Q: The target is ferredoxin from Arthrobacter sp. HMWF013: MGAELRHQRAAGGLVSAHIVAKRETCIGAGQCVFADPDAFDQDDDGWVVVLQADPASPDAIARAKEAVNVCPSRSISVLTRPEPGAGTGEAG

The starting minibinder is: PKERIRAILREIIEIGEKEGEPDLYREFAEIVEDEFDERIIELALRFAKKEPERFKRVAKKFLKRKRR

The two are predicted to dock like this:
């Protein structure tokens, strides 16, 4: 197999992530915005606002997961799916 | 662990003095010392450095809910 990037482009060596916020259970603690202000904000009522629901980089996904950990009402979830062929992320 | 948290909180307070809001940041630091884990406090410091104006707005909403 001489195709150095064909499968890697299709898979990207990444997981896909999607952020779900449940405004109905949000108590407005604000911890998620402090944990990941690039992904989260609060409206004037203190409810969570998702700024970027599909983080693309491993760092952005990791920060979103930390925000889930600190949410006292568990109003935020990160759903992750491995991309097909997601074993080739070390190409440098 | 408590010494690292205090060091991080001291940096947050110094940012507040630089931003002209020493009371806001001091109150934030006092509340989160007992309420946030060390990791979240560290991330809050990065937020305050990166976006100080937005941090002020979010911190004001956060503290309003806490009712000192």
């Amino acid at each position: 197999m001489g195709a150095e990037l064909r499968h890697q482009r299709a898979a990207g060596g990444l997981v896909s992530a999607h952020i779900v916020a449940k405004r109905e259970t949000c108590i407005g603690a604000g911890q998620c915005v402090f944990a990941d202000p690039d992904a989260f904000d609060q409206d004037d009522d203190g409810w969570v606002v998702v700024l970027q629901a599909d983080p693309a980089s491993p760092d952005a996904i990791a920060r979103a997961k930390e925000a889930v950990n600190v949410c006292p009402s568990r109003s935020i979830s990160v759903l992750t799916r491995p991309e097909p062929g997601a074993g080739t992320g070390e190409a440098g | 662990p408590k010494e690292r948290i205090r060091a991080i909180l001291r940096e947050i307070i110094e940012i507040g003095e630089k931003e002209g809001e020493p009371d806001l940041y001091r109150e934030f630091a006092e509340i989160v010392e007992d309420e946030f884990d060390e990791r979240i406090i560290e991330l809050a410091l990065r937020f305050a450095k990166k976006e100080p104006e937005r941090f002020k707005r979010v911190a004001k909403k956060f503290l309003k809910r806490k009712r000192r």

A: All structures and effects on binding here are computed estimates, untested by experiment.

Q: Would the binder mutations R39Y, R54V, V58Y and A59V together be a predicted gain or loss for binding? R39 rests on target E66, V58 lies against target V33 and F34, and A59 grazes F34. R54 sits on target P37, hydrogen-bonds to the backbone of P37 and F40, and salt-bridges to D41.

A: A predicted loss, so the starting design remains the incumbent. The variant has no reliable placement on the target. Valine cannot replace the polar bonds of R54, a plausible cause, though any of the four mutations could contribute.

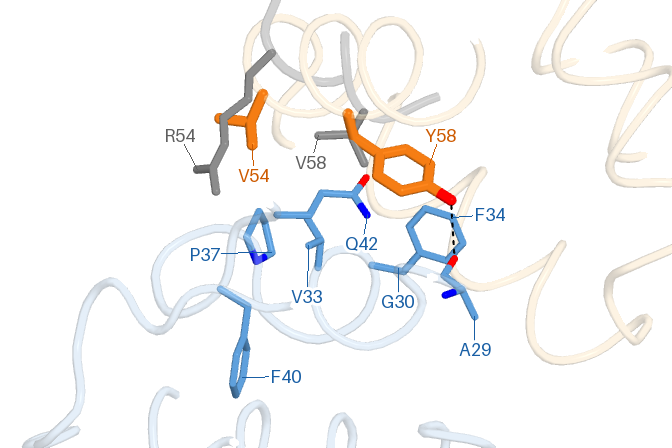
V58→Y and R54→V near target V33, F34 and P37, with old side chains gray, new ones orange and target residues blue. In every panel, a dashed line is a polar contact in that particular model; only those that persist from model to model count as bonds in the text.

Q: In helix 4, F62 contacts target A29 and F34, while R65 lies on target G28 and hydrogen-bonds to the I27 backbone. How would you categorise F62→Y with R65→Q?

A: Affinity-neutral in the prediction, and not adopted. Y62 keeps a ring against target F34 and meets G30, while Q65 only brushes I27, D45 and G46. The arginine's bond may be dispensable, or the tyrosine may compensate.

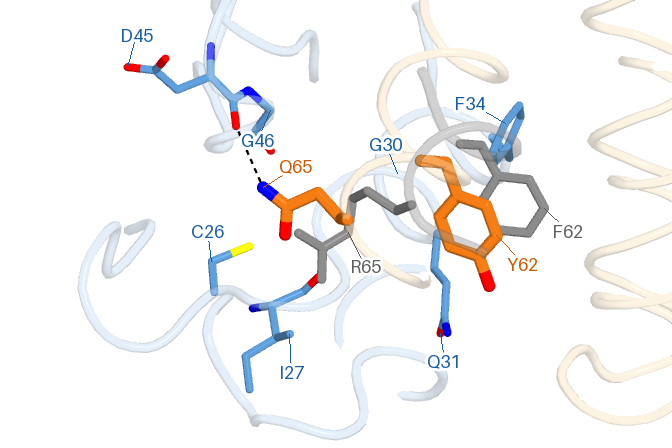
R65→Q and F62→Y near target I27, G30 and F34.

Q: Hypothetically, would F36→E, F47→L and V58→F make binding worse or better? Loop residue F36 covers target Q31 and F34, F47 covers V33, F34 and P37, and V58 adjoins V33 and F34.

A: Worse, as modelled, with no dependable pose. Two rings leave a largely nonpolar patch, one replaced by a charge, which probably undermines the packing. The effect of F58 cannot be separated out.

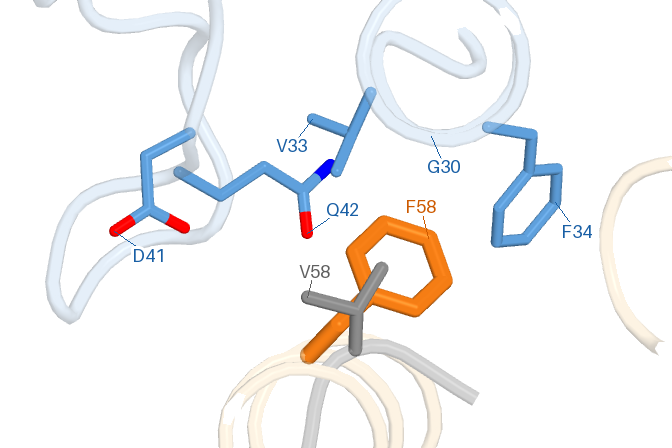
V58→F beside target V33 and F34.

Q: Is I40→L with K50→A and F55→I expected to enhance or reduce affinity? I40 touches target V70, K50 salt-bridges to target D38, and F55 leans on target F34.

A: Expected to reduce it, and the binder's position becomes uncertain. Losing both a charge pair and an aromatic contact could explain that, but no single mutation is isolated.

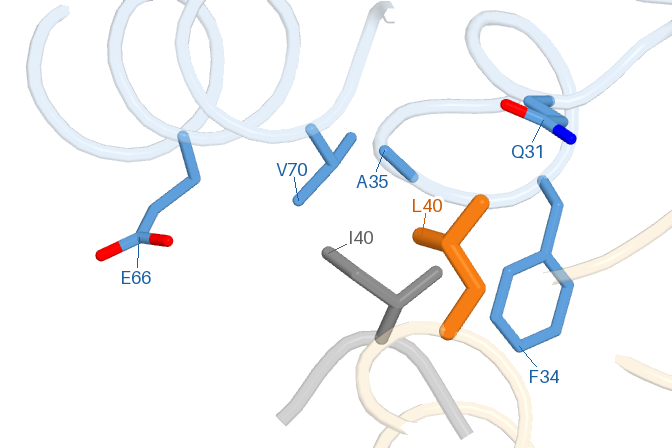
I40→L near target Q31, F34, A35 and V70.

Q: Evaluate I40→M with V58→H. I40 in helix 3 meets target V70, and V58 in helix 4 meets target V33 and F34.

A: Predicted affinity increases, making this the incumbent. M40 reaches target Q31, F34 and A35 as well as V70. H58 keeps the valine's contacts and hydrogen-bonds to target D41 and Q42, although binder K61 loses its salt bridge to target D44. Flexible methionine seems to fill more space, and histidine suits a border between nonpolar and polar surface. Either or both may be responsible.

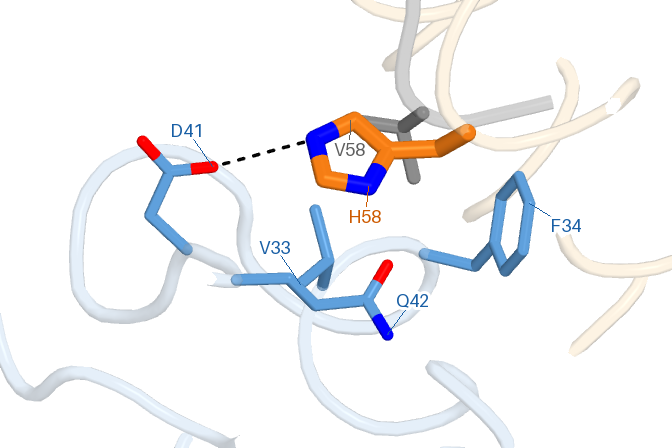
V58→H with target V33, F34, D41 and Q42.

Q: L43 contacts target A35 and E66, A44 skims target F34, and R54 binds target P37, F40 and D41. Would L43→I, A44→F and R54→A be a gain or a loss?

A: A large predicted loss, without a credible pose. Alanine removes the arginine's bonds, and phenylalanine may crowd the space that A44 occupies.

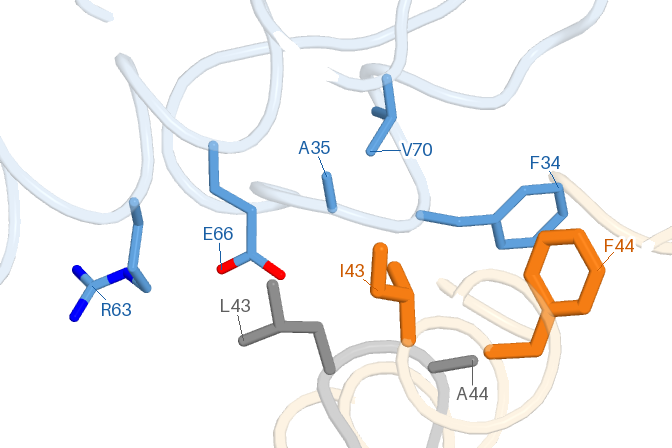
L43→I and A44→F near target F34, A35 and E66.

Q: Categorise E11→I with K61→R. E11 in helix 1 has no lasting target contact, and K61 now hydrogen-bonds to the backbone of target D43.

A: Predicted to be affinity-reducing. R61 keeps that bond and adds contact with target Q42 and G46, while I11 stays off the interface. These contacts do not explain the decline.

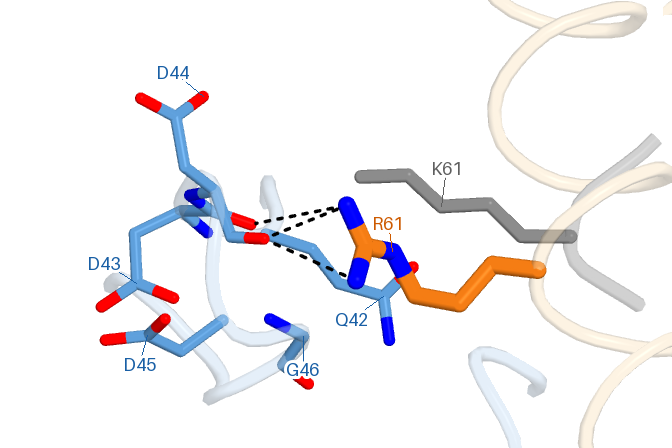
K61→R near target Q42, D43 and G46.

Q: Would K61→R be better or worse paired with D23→E? K61 bonds to target D43, and D23 in helix 2 makes no stable target contact.

A: Neither, by prediction, so the incumbent stays. R61 touches target G46, and E23 remains unengaged. Binder R65 gains contact with target A29, while R39 loses a salt bridge to target E66. Since K61→R is shared, E11→I looks the likelier culprit in the previous variant.

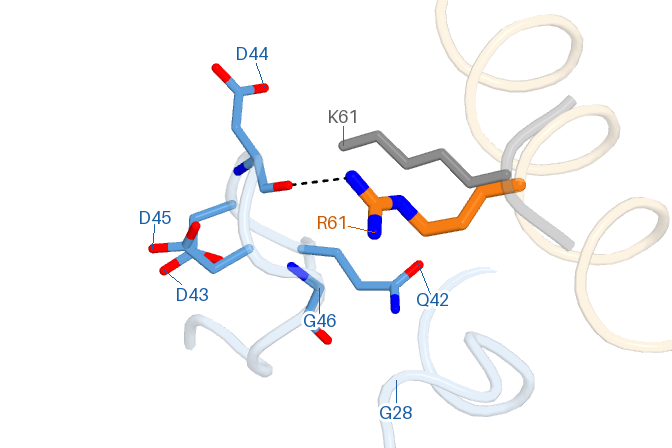
K61→R with target Q42, D43 and G46 nearby.

Q: What is expected of A44→V, R46→E and R54→Y? A44 just reaches target F34, R46 sits near the like-charged target R63, and R54 bonds to target P37, F40 and D41.

A: Expected to be strongly affinity-reducing, with no convincing placement. Glutamate might relieve repulsion from target R63, but this face also carries several aspartates, so giving up two arginines probably spoils the charge match.

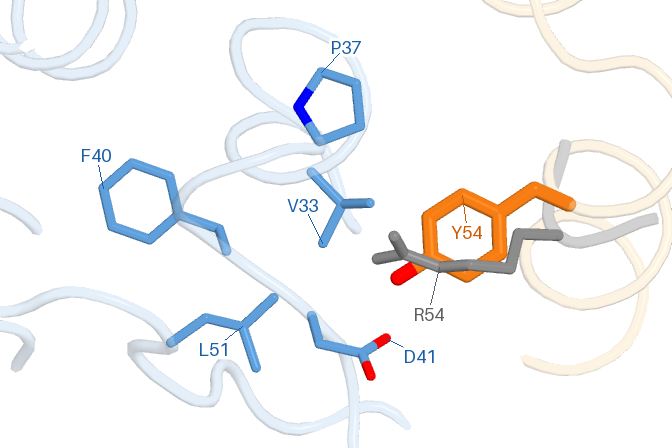
R54→Y near target P37, F40 and D41.

Q: Evaluate D37→S, K61→R, F62→Y and K66→A. Binder D37 and K66 have no persistent target contact, K61 bonds to the target D43 backbone, and F62 rests on target F34.

A: Modelled affinity increases, and all four carry forward. S37 grazes target E66, R61 keeps the backbone bond and adds Q42, Y62 stays on F34, and A66 touches nothing on the target. Again binder R65 gains target A29 and R39 loses its salt bridge. Removing a negative charge near target E66 may help, but the credit cannot be assigned.

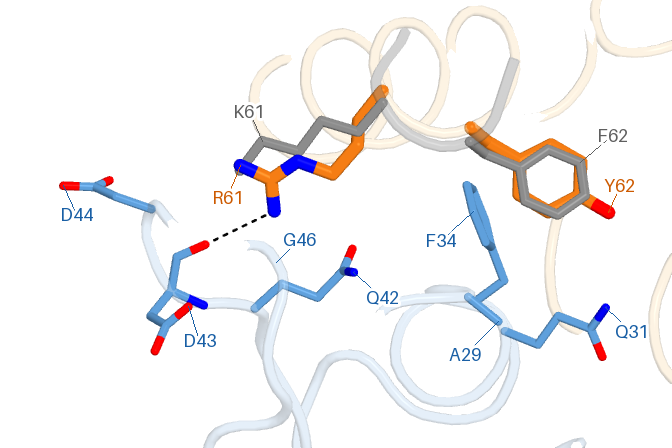
K61→R and F62→Y near target F34, Q42 and D43.

Q: Would E51→D with L63→I be a gain or a loss? Loop residue E51 lies near the like-charged target D38, and L63 in helix 4 is off the interface.

A: A predicted gain, giving a new incumbent. Neither new residue holds a target contact. The shorter aspartate plausibly draws its charge back from target D38, though I63 could also matter.

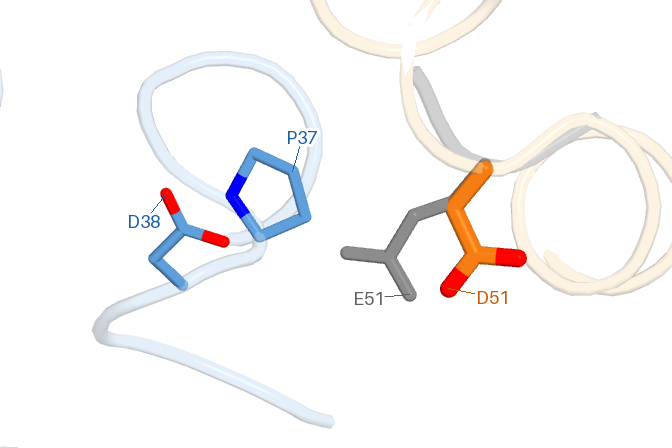
E51→D near target P37 and D38.

Q: Categorise F28→L with R54→H. F28 in helix 2 presses on target F34, and R54 engages target P37, F40 and D41.

A: Strongly affinity-reducing, as computed. L28 loses target F34, and H54 merely touches D41, without the salt bridge or backbone bonds. Binder Y62 picks up target A29, but R65 leaves it, R46 loses a salt bridge to target D36, and H58 loses its bond to D41. Both replacements seem too short, and the disruption spreads.

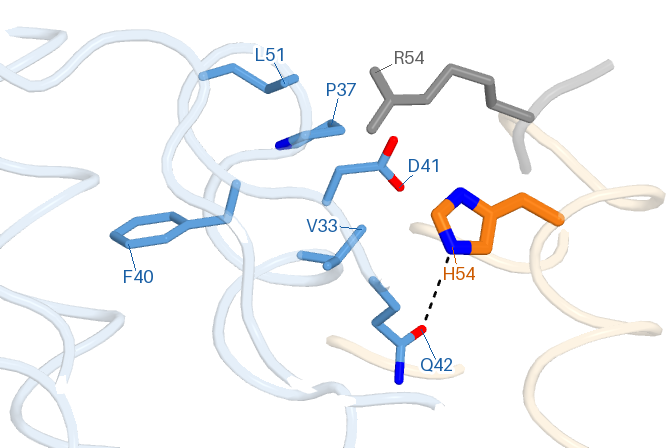
R54→H near target P37, F40 and D41.

Q: Would K50→R with H58→D make binding worse or better? K50 pairs with target D38, while H58 lies on target V33 and F34 and bonds to D41 and Q42.

A: Much worse in the prediction. R50 preserves the salt bridge. D58 still meets target V33 and F34, but loses the hydrogen bonds and puts negative charge beside D41, the likely cause. New contacts from binder R61 to the target Q42 backbone and from Y62 to target Q31 do not compensate.

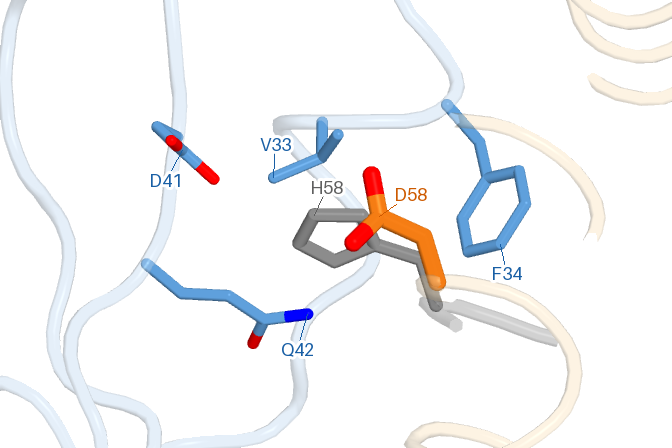
H58→D beside target V33, F34, D41 and Q42.

Q: Are F36→L, L43→V, R46→K and F55→M expected to enhance or reduce affinity? F36 touches target Q31 and F34, L43 touches target A35, R63 and E66, and F55 touches F34. R46 lies against target R63 and salt-bridges to D36 and D38.

A: Expected to reduce it sharply, leaving no trustworthy pose. Each swap keeps the general chemistry but trims the side chain, suggesting that shape and reach matter here.

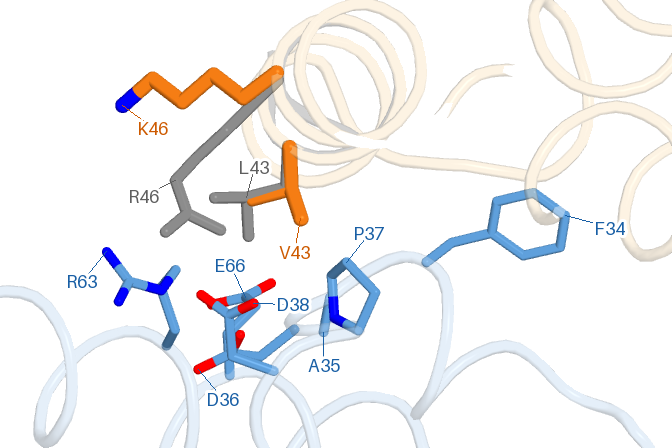
L43→V and R46→K near target A35, D36, D38 and R63, with the variant laid onto the earlier design's pose.

Q: Evaluate L43→A with F55→M. L43 sits against target A35, R63 and E66, and F55 against target F34.

A: Predicted affinity decreases greatly, and again no pose is secure. Alanine probably leaves a gap, and methionine lacks a flat ring to set against target F34. Their shares of the loss are unknown.

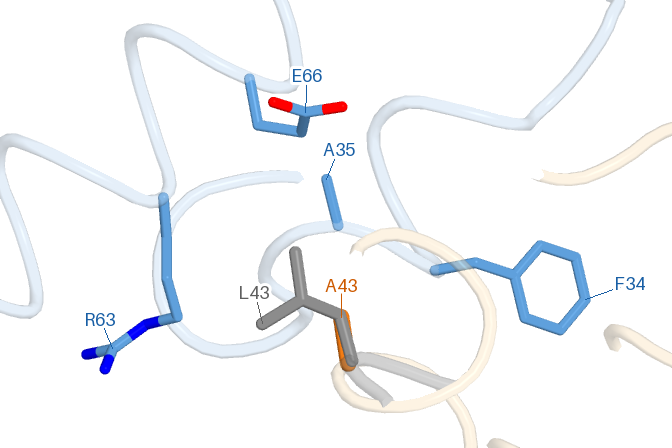
L43→A near target A35, R63 and E66, with the variant laid onto the earlier design's pose.

Q: Would R39→Y, R46→A and Y62→L be a gain or a loss? R39 rests on target E66, R46 pairs with target D36 and D38, and Y62 meets target F34.

A: A large predicted loss. Y39 still touches target E66 and L62 touches Q31 and F34, while binder S37 and R61 gain hydrogen bonds to target E66 and the D43 backbone, respectively. A46 loses the target altogether, so the missing salt bridges are the leading suspect.

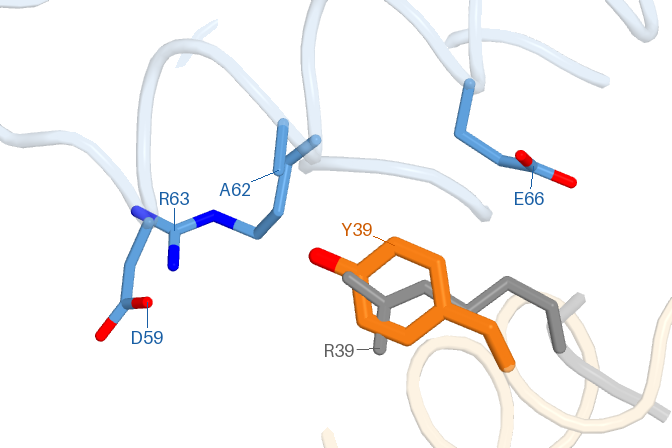
R39→Y near target R63 and E66.

Q: Categorise K18→R, D23→E and R68→Q, in helix 1, helix 2 and the tail. None of these residues has a sustained target contact.

A: Strongly affinity-enhancing in the prediction, and this becomes the incumbent. The new residues also stay off the interface, so contacts offer no explanation. An effect on the binder's own fold is possible but unproven.

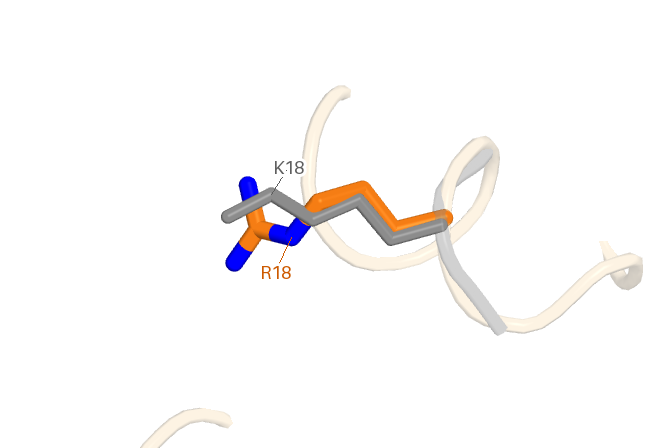
K18→R, with no target residue close enough to draw.

Q: Would F28→M with A59→V make binding worse or better? F28 rests on target F34, which A59 only skims.

A: Worse, as modelled, so the incumbent stands. Both M28 and V59 contact target F34, but methionine may fit less well than a ring, or valine may crowd the site.

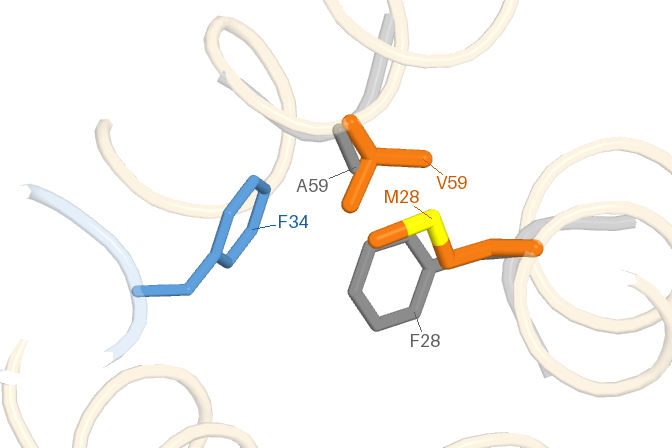
F28→M and A59→V around target F34.

Q: Which design is best overall?

A: The variant that introduced K18→R, D23→E and R68→Q, which also carries D37→S, I40→M, E51→D, V58→H, K61→R, F62→Y, L63→I and K66→A. It is predicted to bind far better than the start, with a confidently modelled interface: PKERIRAILREIIEIGEREGEPELYREFAEIVEDEFSERMIELALRFAKKDPERFKRHAKRYIKRARQ

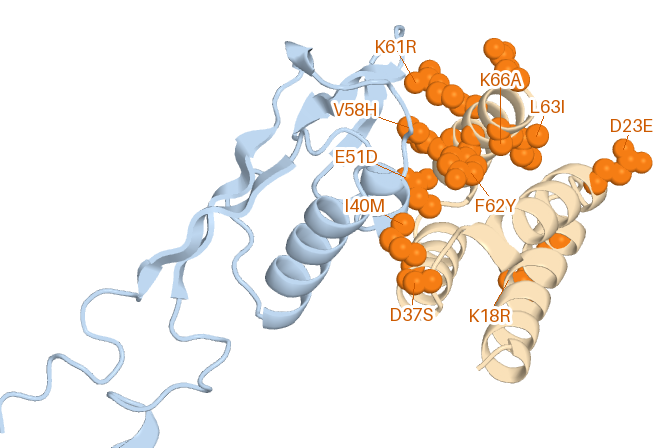
The final complex, with the target pale blue, the binder pale orange and side chains that differ from the start as orange spheres.

Q: What does this target want from a binder?

A: The predictions favor enclosing target F34 with aromatic rings at binder positions 28, 36, 47, 55 and 62. Methionine at 40 and leucine at 43 extend the packing toward target A35 and E66, and histidine at 58 combines packing with hydrogen bonds to target D41 and Q42.

Around that core, they favor positive side chains: binder R46 for target D36 and D38, K50 for D38, and R54 for D41 and the nearby backbone. Every variant replacing R54 is predicted to bind worse, though each carries other mutations too.

They disfavor negative charge close to the target's aspartates, trimming the core side chains, and probably added bulk at binder 44 and 59. These lessons come from combined mutations, and the large predicted gain away from the interface suggests that contacts are only part of the story.